# Supplementary Note: Sequence Variants of an Antibody Fv Modelled on the HicA Toxin from *Paenibacillus*

The binder covers a mostly helical face of the target, bordered by a strand and several loops. This surface is mixed: greasy side chains lie between acidic ones, with an occasional basic residue among them. The target is the HicA toxin of a toxin-antitoxin system from *Paenibacillus*, and the binder is an antibody Fv made of VH and VL. Structures and binding verdicts alike are computed; nothing here has been measured in a laboratory.

Target sequence: MSKQMSEHEAFELEKLDIERLVEQGYRICSVREHLEGAHVTWAHPDFPGENVEQHVGTASGRKWFSHILIRQLQEQRSA

Starting binder: VH: QVQLKQSGPGLVQPSQSLSITCTVSGFPLRNYIAHWVRQSPGKGLEWLGVIWVARKTKYNTPFTSRLSINKDNSKSQVFFKMNSLQSNDTAIYYCARESLLRWEGDYYWGQGTLVTVSA VL: DILLTQSPVILSVSPGERVSFSCRASQSIEYLLHWYQQRTNGSPRLLIKYAFIPASGIPSRFSGSGSGTDFTLSINSVESEDIADYYCQQDYESKLTFGAGTKLELK

Backbone model:
């Protein structure tokens, strides 16, 4: 059975995955808030219909993708 | 069940090219990252290159002039080609899968392909 | 490139003993360190991912710890099937690098 992760360890993995998705060209296309966290849908413009679903359960992880989403929306408005 | 099945062993003459096909099953190749690694007594485990989800490639510096990695997502196949082989290229060559979302997956390796470069 | 230094080169132990494998990185790699087992004539088998998370199907006697530059793989009670070479691997930057390995053998 897997070792139970601390909240800090879980956040670090969530952050690394968010950063990898951005690096690989994914953009956030929807966020659904739930009691146990957020369900983030990522889309890649070169692979329509091939979305990636990520569950972000830590408070710090939610702050991290929110920063990315805000930047993404600002870029869209400037374009 | 995740599997990576590599095409069989090869005997290669000096200066010839090597081609290996890695056929994957149990996961949709298009959403995963594929690496190539070789193992030899002299240099141990040595990373050769990677193909990303969007088909971008990156090669280890010594191999950039002679290595080509491609894939066909519809056939679940990753292709490895290396040109101009010499005797120090004798090794076991592996394909390996890396998950795009790290928490969802493990690295999985193929069975390896022994490549011998004769004198 | 990020260098991984494994020590010792060889570990000789009796069945049932606890054993630890060391891997040191030339710069911080956070938690992005993985451990593999390779038996004679086998391919690498992932044991521990992200320093401390067991891979699917790995016996509970295997555990990992560390972050940054210093990492440890432990077997709390060695069994004869554990005789193998053990490697650490990092993926901090999109390049992979591997340690030179530690051979586990029985006395």
């Amino acid at each position: 059975m897997s070792k139970q992760m601390s909240e800090h360890e879980a956040f670090e993995l969530e952050k690394l995955d968010i950063e990898r998705l951005v690096e690989q060209g994914y953009r956030i296309c929807s966020v659904r808030e739930h009691l146990e966290g957020a369900h983030v849908t990522w889309a890649h413009p070169d692979f329509p219909g091939e979305n990636v679903e990520q569950h972000v359960g830590t408070a710090s992880g939610r702050k991290w993708f929110s920063h990315i989403l805000i930047r993404q929306l600002q870029e869209q408005r400037s374009a | 069940q995740v599997q990576l099945k590599q095409s069989g062993p090869g005997l290669v003459q000096p200066s010839q090219s090597l081609s290996i096909t890695c056929t994957v099953s149990g996961f949709p190749l298009r959403n995963y990252i594929a690496h190539w690694v070789r193992q030899s007594p002299g240099k141990g485990l040595e990373w050769l290159g990677v193909i990303w989800v969007a088909r971008k490639t990156k090669y280890n510096t010594p191999f950039t002039s002679r290595l080509s990695i491609n894939k066909d997502n519809s056939k679940s196949q990753v292709f490895f080609k290396m040109n101009s082989l010499q005797s120090n290229d004798t090794a076991i060559y592996y394909c390996a899968r890396e998950s795009l979302l790290r928490w969802e997956g493990d690295y999985y390796w193929g069975q390896g392909t022994l490549v011998t470069v004769s004198a | 490139d990020i260098l991984l230094t494994q020590s010792p080169v060889i570990l000789s132990v009796s069945p049932g003993e606890r054993v630890s494998f060391s891997c040191r990185a030339s710069q911080s790699i956070e938690y992005l360190l993985h451990w593999y087992q390779q038996r004679t004539n086998g391919s690498p088998r992932l044991l521990i991912k992200y320093a401390f998370i067991p891979a699917s199907g790995i016996p509970s006697r295997f555990s990992g710890s560390g972050s940054g530059t210093d990492f440890t793989l432990s077997i709390n009670s060695v069994e004869s099937e554990d005789i193998a070479d053990y490697y650490c691997q990092q993926d901090y930057e999109s390049k992979l690098t591997f340690g030179a390995g530690t051979k586990l053998e029985l006395k």

Residues are numbered sequentially along each chain as shown, not by an antibody scheme. In the starting model, CDR-H3 of VH lies along the target helix that carries D17, R20, L21 and Q24. L100 and L101 fill its apolar stretch, E98 pairs with R20, and R102 pairs with D17. CDR-H2 reaches Q24 and F47, while CDR-H1 meets R20 and E50. VL covers the other end of the site, where Y31, L32, Y50 and F52 meet E9, L13, L16, K3 and M5. Each variant below is compared with the running best, which at first is this starting design.

## 1. VL P54->Y

P54 sits in CDR-L2, at the rim of the interface, and packs against target S2. The mutation exchanges a compact ring for a large aromatic one with a hydroxyl. Following P54->Y, the complex with the target is predicted to be equally stable, and the running best is unchanged. Y54 finds no lasting contact of its own, although VL Y31 gains a hydrogen bond to target E9. The rim probably offers a large side chain little to hold.

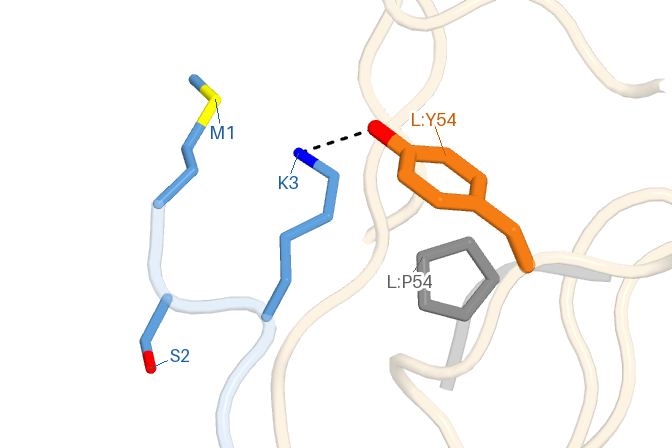
Close-up of VL P54->Y near target M1, S2 and K3, with the old side chain gray, the new one orange and the target residues blue. The close-ups each come from a single predicted structure, whose polar contacts are dashed; the description keeps to bonds found in a majority of the models.

## 2. VH W103->Q

W103 lies in CDR-H3 and only grazes target D17, despite its size. The mutation replaces this bulky aromatic with a smaller, polar amide. Tagged W103->Q, the binder is now predicted to bind the target more readily, and it becomes the running best. The backbone of Q103 hydrogen-bonds to D17, and its side chain hydrogen-bonds to Q54 and to the backbone of H55. An amide likely suits this polar strand edge better than an indole does.

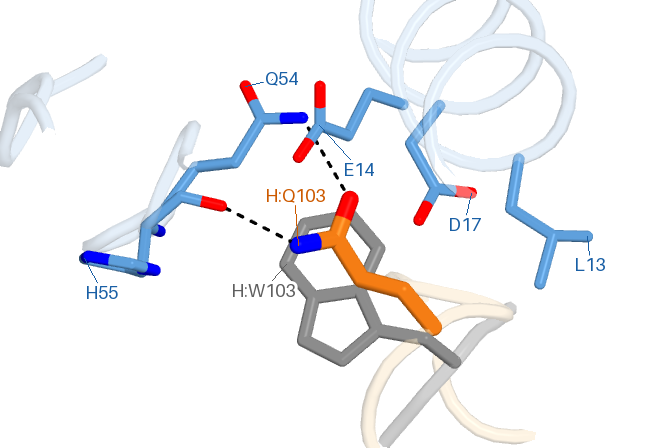
Close-up of VH W103->Q near target L13, E14, D17, Q54 and H55.

## 3. VH R102->D

R102, next to Q103 in CDR-H3, makes a salt bridge and a backbone hydrogen bond to target D17. It also packs on D17 and R20, even though R20 carries the same charge. The mutation reverses the charge at this position. Probably, R102->D leaves the binder binding the target far less tightly, so the running best stands. The model places the variant too uncertainly for its new contacts to be read. An acid facing D17 would lose the salt bridge and likely meet repulsion, which the nearby R20 evidently does not offset.

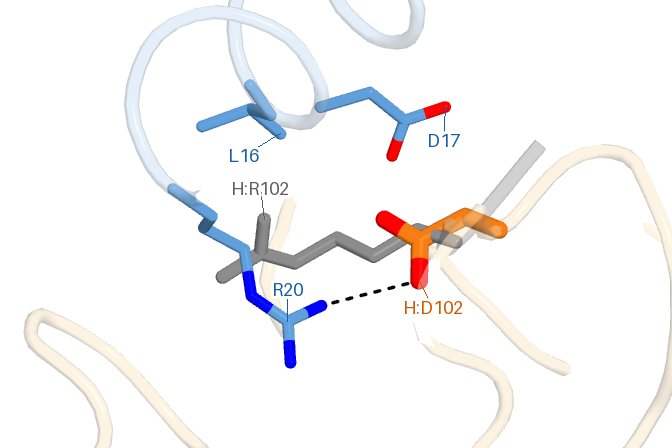
Close-up of VH R102->D near target L16, D17 and R20.

## 4. VH S99->P and E104->A

Both residues belong to CDR-H3. S99 hydrogen-bonds to target R20 through its backbone, while E104 only brushes E53, Q54 and H55. One mutation brings in a rigid proline, and the other removes a charged side chain. The interaction between the target and the S99->P, E104->A variant is predicted to be unaffected, and the running best is kept. P99 retains the backbone hydrogen bond to R20, and A104 has no steady contact. Neither original side chain was doing much at the interface, which probably explains the tie.

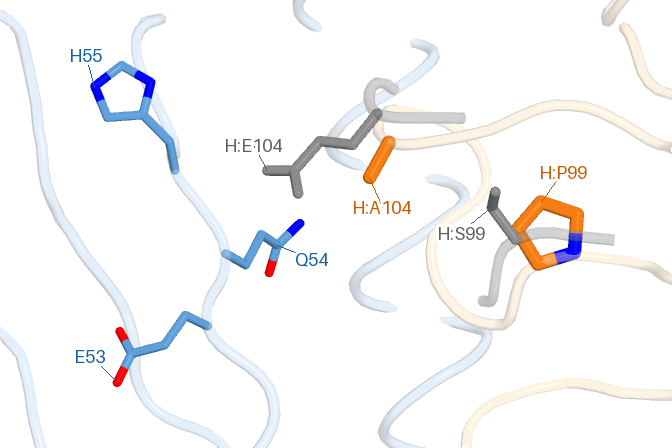
Close-up of VH S99->P and E104->A near target E53, Q54 and H55.

## 5. VH R30->K with VL E30->G and F52->Y

R30 in CDR-H1 packs on target E50. In VL, E30 of CDR-L1 sits near the like-charged E12, and F52 of CDR-L2 packs on K3, M5 and E9. The three mutations keep a positive charge, remove a negative one and add a hydroxyl. Following R30->K, E30->G and F52->Y, the complex with the target is predicted to be about equally stable, and the running best does not change. K30 still packs on E50, G30 touches nothing steadily, and Y52 keeps its packing while adding a hydrogen bond to E9. VH R102 and Q103 also gain packing on L13, but S99 loses its hydrogen bond to R20 and L100 its packing there. These gains and losses plausibly cancel.

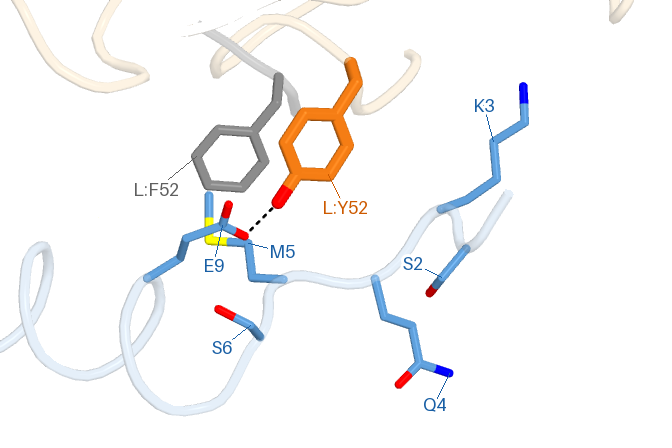
Close-up of VL F52->Y near target S2, K3, Q4, M5, S6 and E9.

## 6. VH L100->Y, L101->K and Q103->N

All three sit in CDR-H3. L100 packs on target R20, L21 and V52, and its backbone hydrogen-bonds to R20. L101 packs on D17, L21, V52 and Q54, while Q103 holds its hydrogen bonds to D17, Q54 and H55. Tagged L100->Y, L101->K and Q103->N, the binder is now predicted to bind the target far less readily, and the running best remains. No reliable placement emerges for the new side chains. A charged lysine beside L21 and V52 is a plausible problem, but the three mutations cannot be told apart.

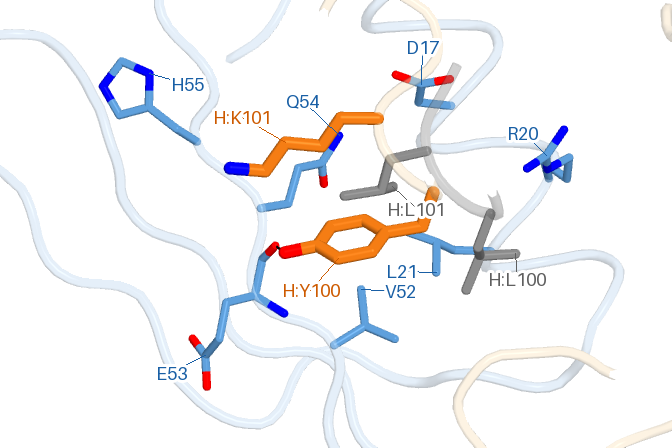
Close-up of VH L100->Y and L101->K near target D17, R20, L21, V52, E53, Q54 and H55.

## 7. VL F52->Y

This mutation appeared in variant 5 and is now tested alone. F52 packs on target K3, M5 and E9, and tyrosine differs from it only by a hydroxyl. Probably, F52->Y leaves the binder binding the target about as tightly, and the running best carries on. Y52 packs on K3 and E9 and hydrogen-bonds to E9, but its packing on M5 is gone, as is the distant backbone hydrogen bond from VH S99 to R20. The polar gain is likely offset by these losses.

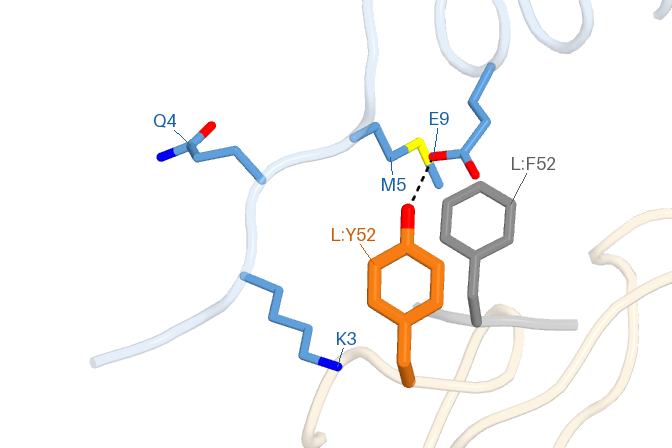
Close-up of VL F52->Y, tested alone, near target K3, Q4, M5 and E9.

## 8. VH S99->V and VL Y31->S

S99 offers target R20 a backbone hydrogen bond, and Y31 in CDR-L1 packs on E9. The first mutation adds a branched apolar side chain, and the second trims an aromatic ring to a small hydroxyl group. The interaction between the target and the S99->V, Y31->S variant is predicted to suffer, and the running best is retained. V99 keeps the hydrogen bond, S31 scarcely reaches E9, and VH W52 picks up packing on E23. The lost aromatic contact is the likelier cause, though the pair was not separated.

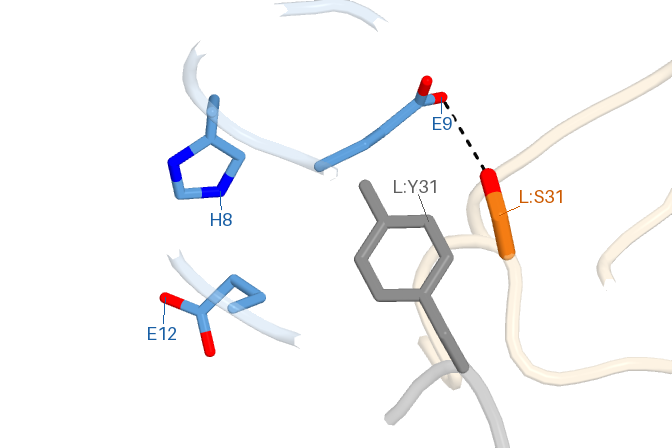
Close-up of VL Y31->S near target H8, E9 and E12.

## 9. VH I33->T and VL F52->R

I33 in CDR-H1 makes slight contact with target R20, while F52 packs on K3, M5 and E9. The mutations put a smaller, polar residue in VH and a positive charge in VL. Following I33->T and F52->R, the complex with the target is predicted to be less stable, and the running best holds. T33 makes no steady contact. R52 forms a salt bridge with E9, but VH R30 loses its packing on E50 and R102 its salt bridge with D17. One new ion pair probably does not repay these combined losses.

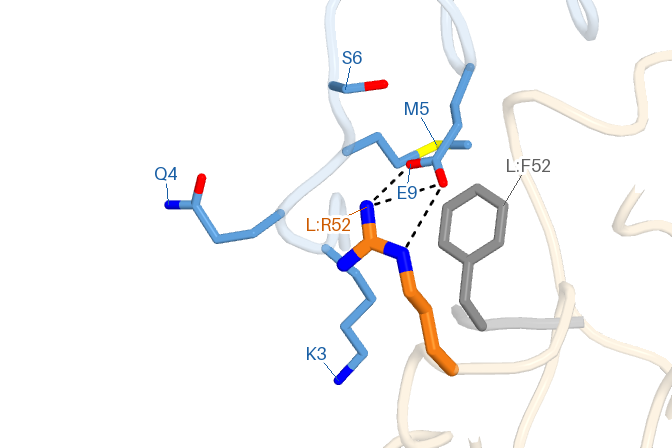
Close-up of VL F52->R near target K3, Q4, M5, S6 and E9.

## 10. VL Y50->K and F52->I

Both residues are in CDR-L2. Y50 packs on target L13, and F52 on K3, M5 and E9. The mutations replace two aromatic rings, one with a charged chain and the other with a smaller apolar one. Tagged Y50->K and F52->I, the binder is now predicted to bind the target less readily, so the running best is not replaced. K50 and I52 keep only faint contacts. VH Q103 gains packing on L13, E14 and D17, but S99 and L100 lose contacts with R20, and L101 loses V52. Weaker apolar packing is a likely reason, with the two mutations' shares unknown.

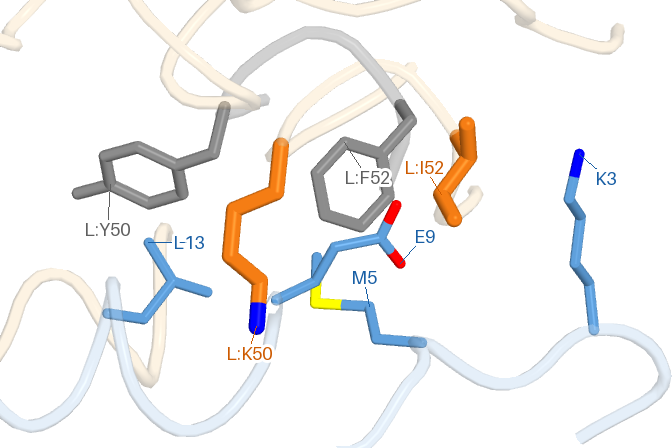
Close-up of VL Y50->K and F52->I near target K3, M5, E9 and L13.

## 11. VH A54->V and VL Y31->F

A54 in CDR-H2 packs on target F47, and Y31 packs on E9. The first mutation enlarges a small apolar side chain, and the second removes a hydroxyl from an aromatic one. Probably, A54->V and Y31->F leave the binder binding the target more tightly, and this variant becomes the running best. V54 packs on both H44 and F47, F31 packs on E12 and L13, and VH Q103 adds packing on E14. Greater apolar contact at both positions fits the improvement, which the two mutations share.

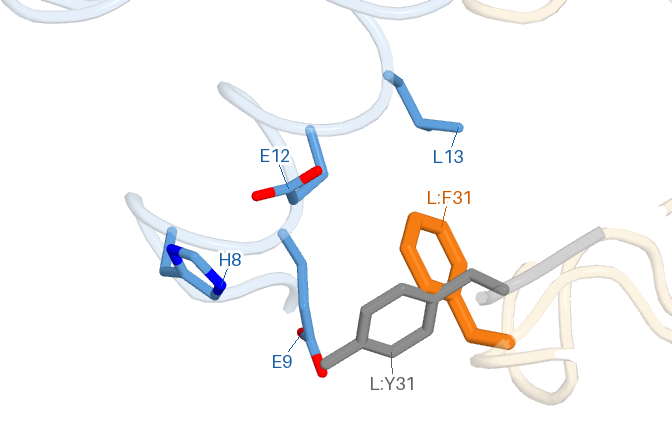
Close-up of VL Y31->F near target H8, E9, E12 and L13.

## 12. VH L101->V with VL F31->Y and Y50->H

L101 packs on target D17, L21, V52 and Q54, F31 on E12 and L13, and Y50 on L13. The mutations shorten an apolar chain, restore the earlier tyrosine and swap a phenol for an imidazole. The interaction between the target and the L101->V, F31->Y, Y50->H variant is predicted to suffer badly, and the running best stays in place. V101 no longer packs on V52, Y31 just grazes E9, and H50 still packs on L13. Hydrogen bonds from the L100 backbone to R20 and from Q103 to Q54 also disappear. Reduced apolar packing probably contributes, but no single mutation can be blamed.

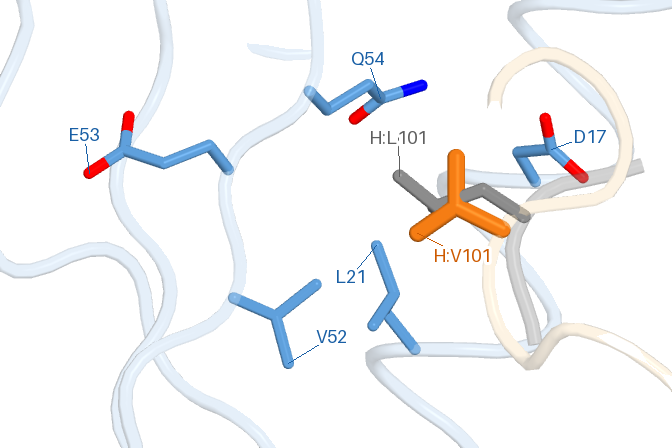
Close-up of VH L101->V near target D17, L21, V52, E53 and Q54.

## 13. VH W52->Y and V53->P with VL F52->S

In CDR-H2, W52 packs on target Q24, and V53 lightly touches Y26 and F47. In CDR-L2, F52 packs on K3, M5 and E9. The mutations exchange one aromatic for another, introduce a proline and cut a large ring down to serine. Following W52->Y, V53->P and F52->S, the complex with the target is predicted to be more stable, and this variant is the new running best. Y52 still packs on Q24, P53 lightly touches Y26 and E50, and S52 barely meets K3, while VL Y50 gains packing on M5. These contacts do not clearly account for the gain, and the three mutations share it.

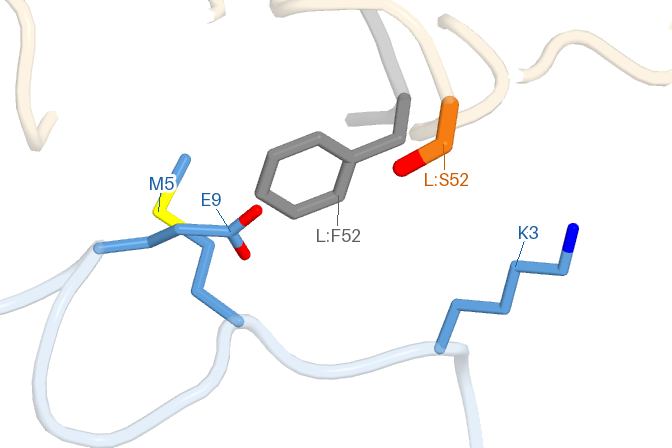
Close-up of VL F52->S near target K3, M5 and E9.

## 14. VH P28->S and VL S94->T

P28 in CDR-H1 and S94 in CDR-L3 both lack steady contact with the target. The mutations are small changes in shape and polarity. Tagged P28->S and S94->T, the binder is now predicted to bind the target much as before, and the running best is left alone. S28 and T94 also make no steady contact. Positions away from the interface would be expected to matter little.

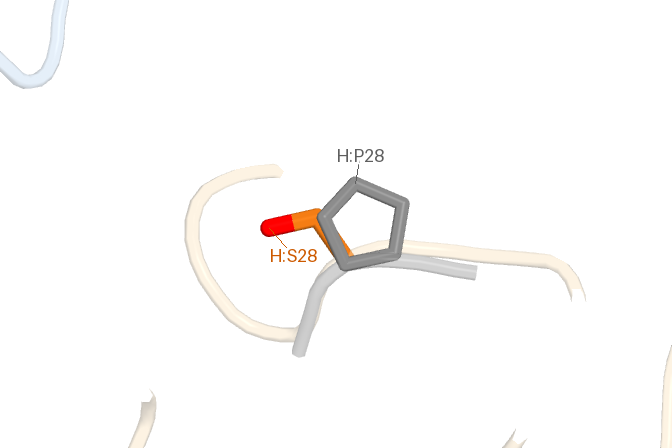
Close-up of VH P28->S, with no target residue close enough to be drawn.

## 15. VH P28->S and R30->S

Both residues lie in CDR-H1, and in the running best neither has a steady target contact. Here P28->S returns alongside the loss of a positive charge at position 30. Probably, P28->S and R30->S leave the binder binding the target about as tightly, and the running best persists. S28 remains free of the target, while S30 packs on E50. That lone contact by a small side chain likely adds little.

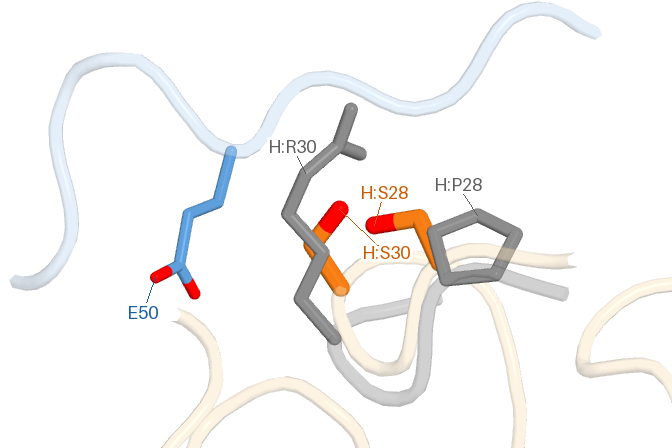
Close-up of VH P28->S and R30->S near target E50.

## 16. VH Y52->R and E104->L

Y52 packs on target Q24 from CDR-H2, and E104 faintly touches E53 and H55 from CDR-H3. The mutations place a positive charge at the first position and an apolar chain at the second. The interaction between the target and the Y52->R, E104->L variant is predicted to suffer, and the running best is not displaced. R52 still packs on Q24 but sits close to the like-charged R20. L104 makes no steady contact, and VL I53 gains packing on Q4. Repulsion from R20 is a likely cost, although E104->L may contribute.

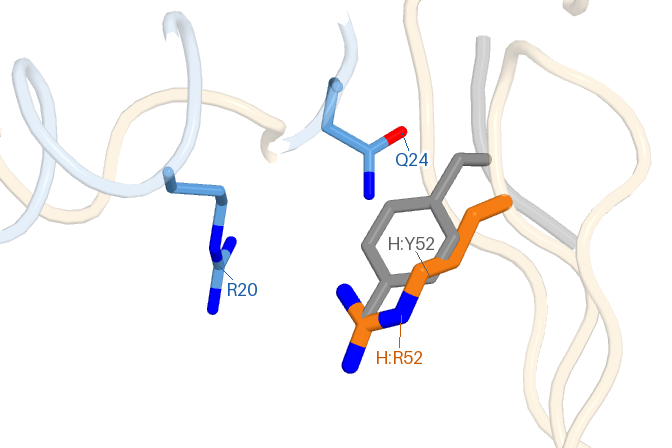
Close-up of VH Y52->R near target R20 and Q24.

## Final design

The overall best is variant 13, predicted to bind far better than the starting design. It carries W52->Y, V53->P, A54->V and W103->Q in VH, and Y31->F and F52->S in VL.

Final binder: VH: QVQLKQSGPGLVQPSQSLSITCTVSGFPLRNYIAHWVRQSPGKGLEWLGVIYPVRKTKYNTPFTSRLSINKDNSKSQVFFKMNSLQSNDTAIYYCARESLLRQEGDYYWGQGTLVTVSA VL: DILLTQSPVILSVSPGERVSFSCRASQSIEFLLHWYQQRTNGSPRLLIKYASIPASGIPSRFSGSGSGTDFTLSINSVESEDIADYYCQQDYESKLTFGAGTKLELK

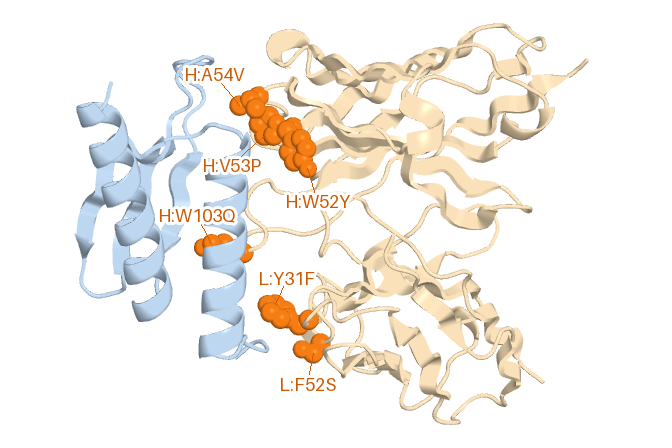
The whole final complex, with the target pale blue, the binder pale orange and the side chains that differ from the start shown as orange spheres.

## What this target wants from a binder

The predictions favor a CDR-H3 that matches the target helix residue by residue. At VH 103, a glutamine that can hydrogen-bond to Q54 and the H55 backbone is the clearest gain, since it was tested alone. VH 102 should avoid an acid, because D17 lies opposite. VH 100 and 101 appear to want leucines against L21 and V52; every replacement there came in a much weaker variant, though always with other mutations. E98, which pairs with R20, was never varied.

In CDR-H2, an apolar valine at 54 suits H44 and F47, and an aromatic at 52 suits Q24, whereas arginine there risks repulsion from R20. The first benefit is shared with VL F31, and the second warning with E104->L.

In VL, position 31 seems to favor phenylalanine against E12 and L13, and position 50 a tyrosine against L13 and M5, but neither was tested alone. Position 52 tolerates tyrosine, and serine appears there in the best design, so a large ring is not essential. Changes at VH 28 and 30 had little predicted effect, leaving them freer to serve other needs.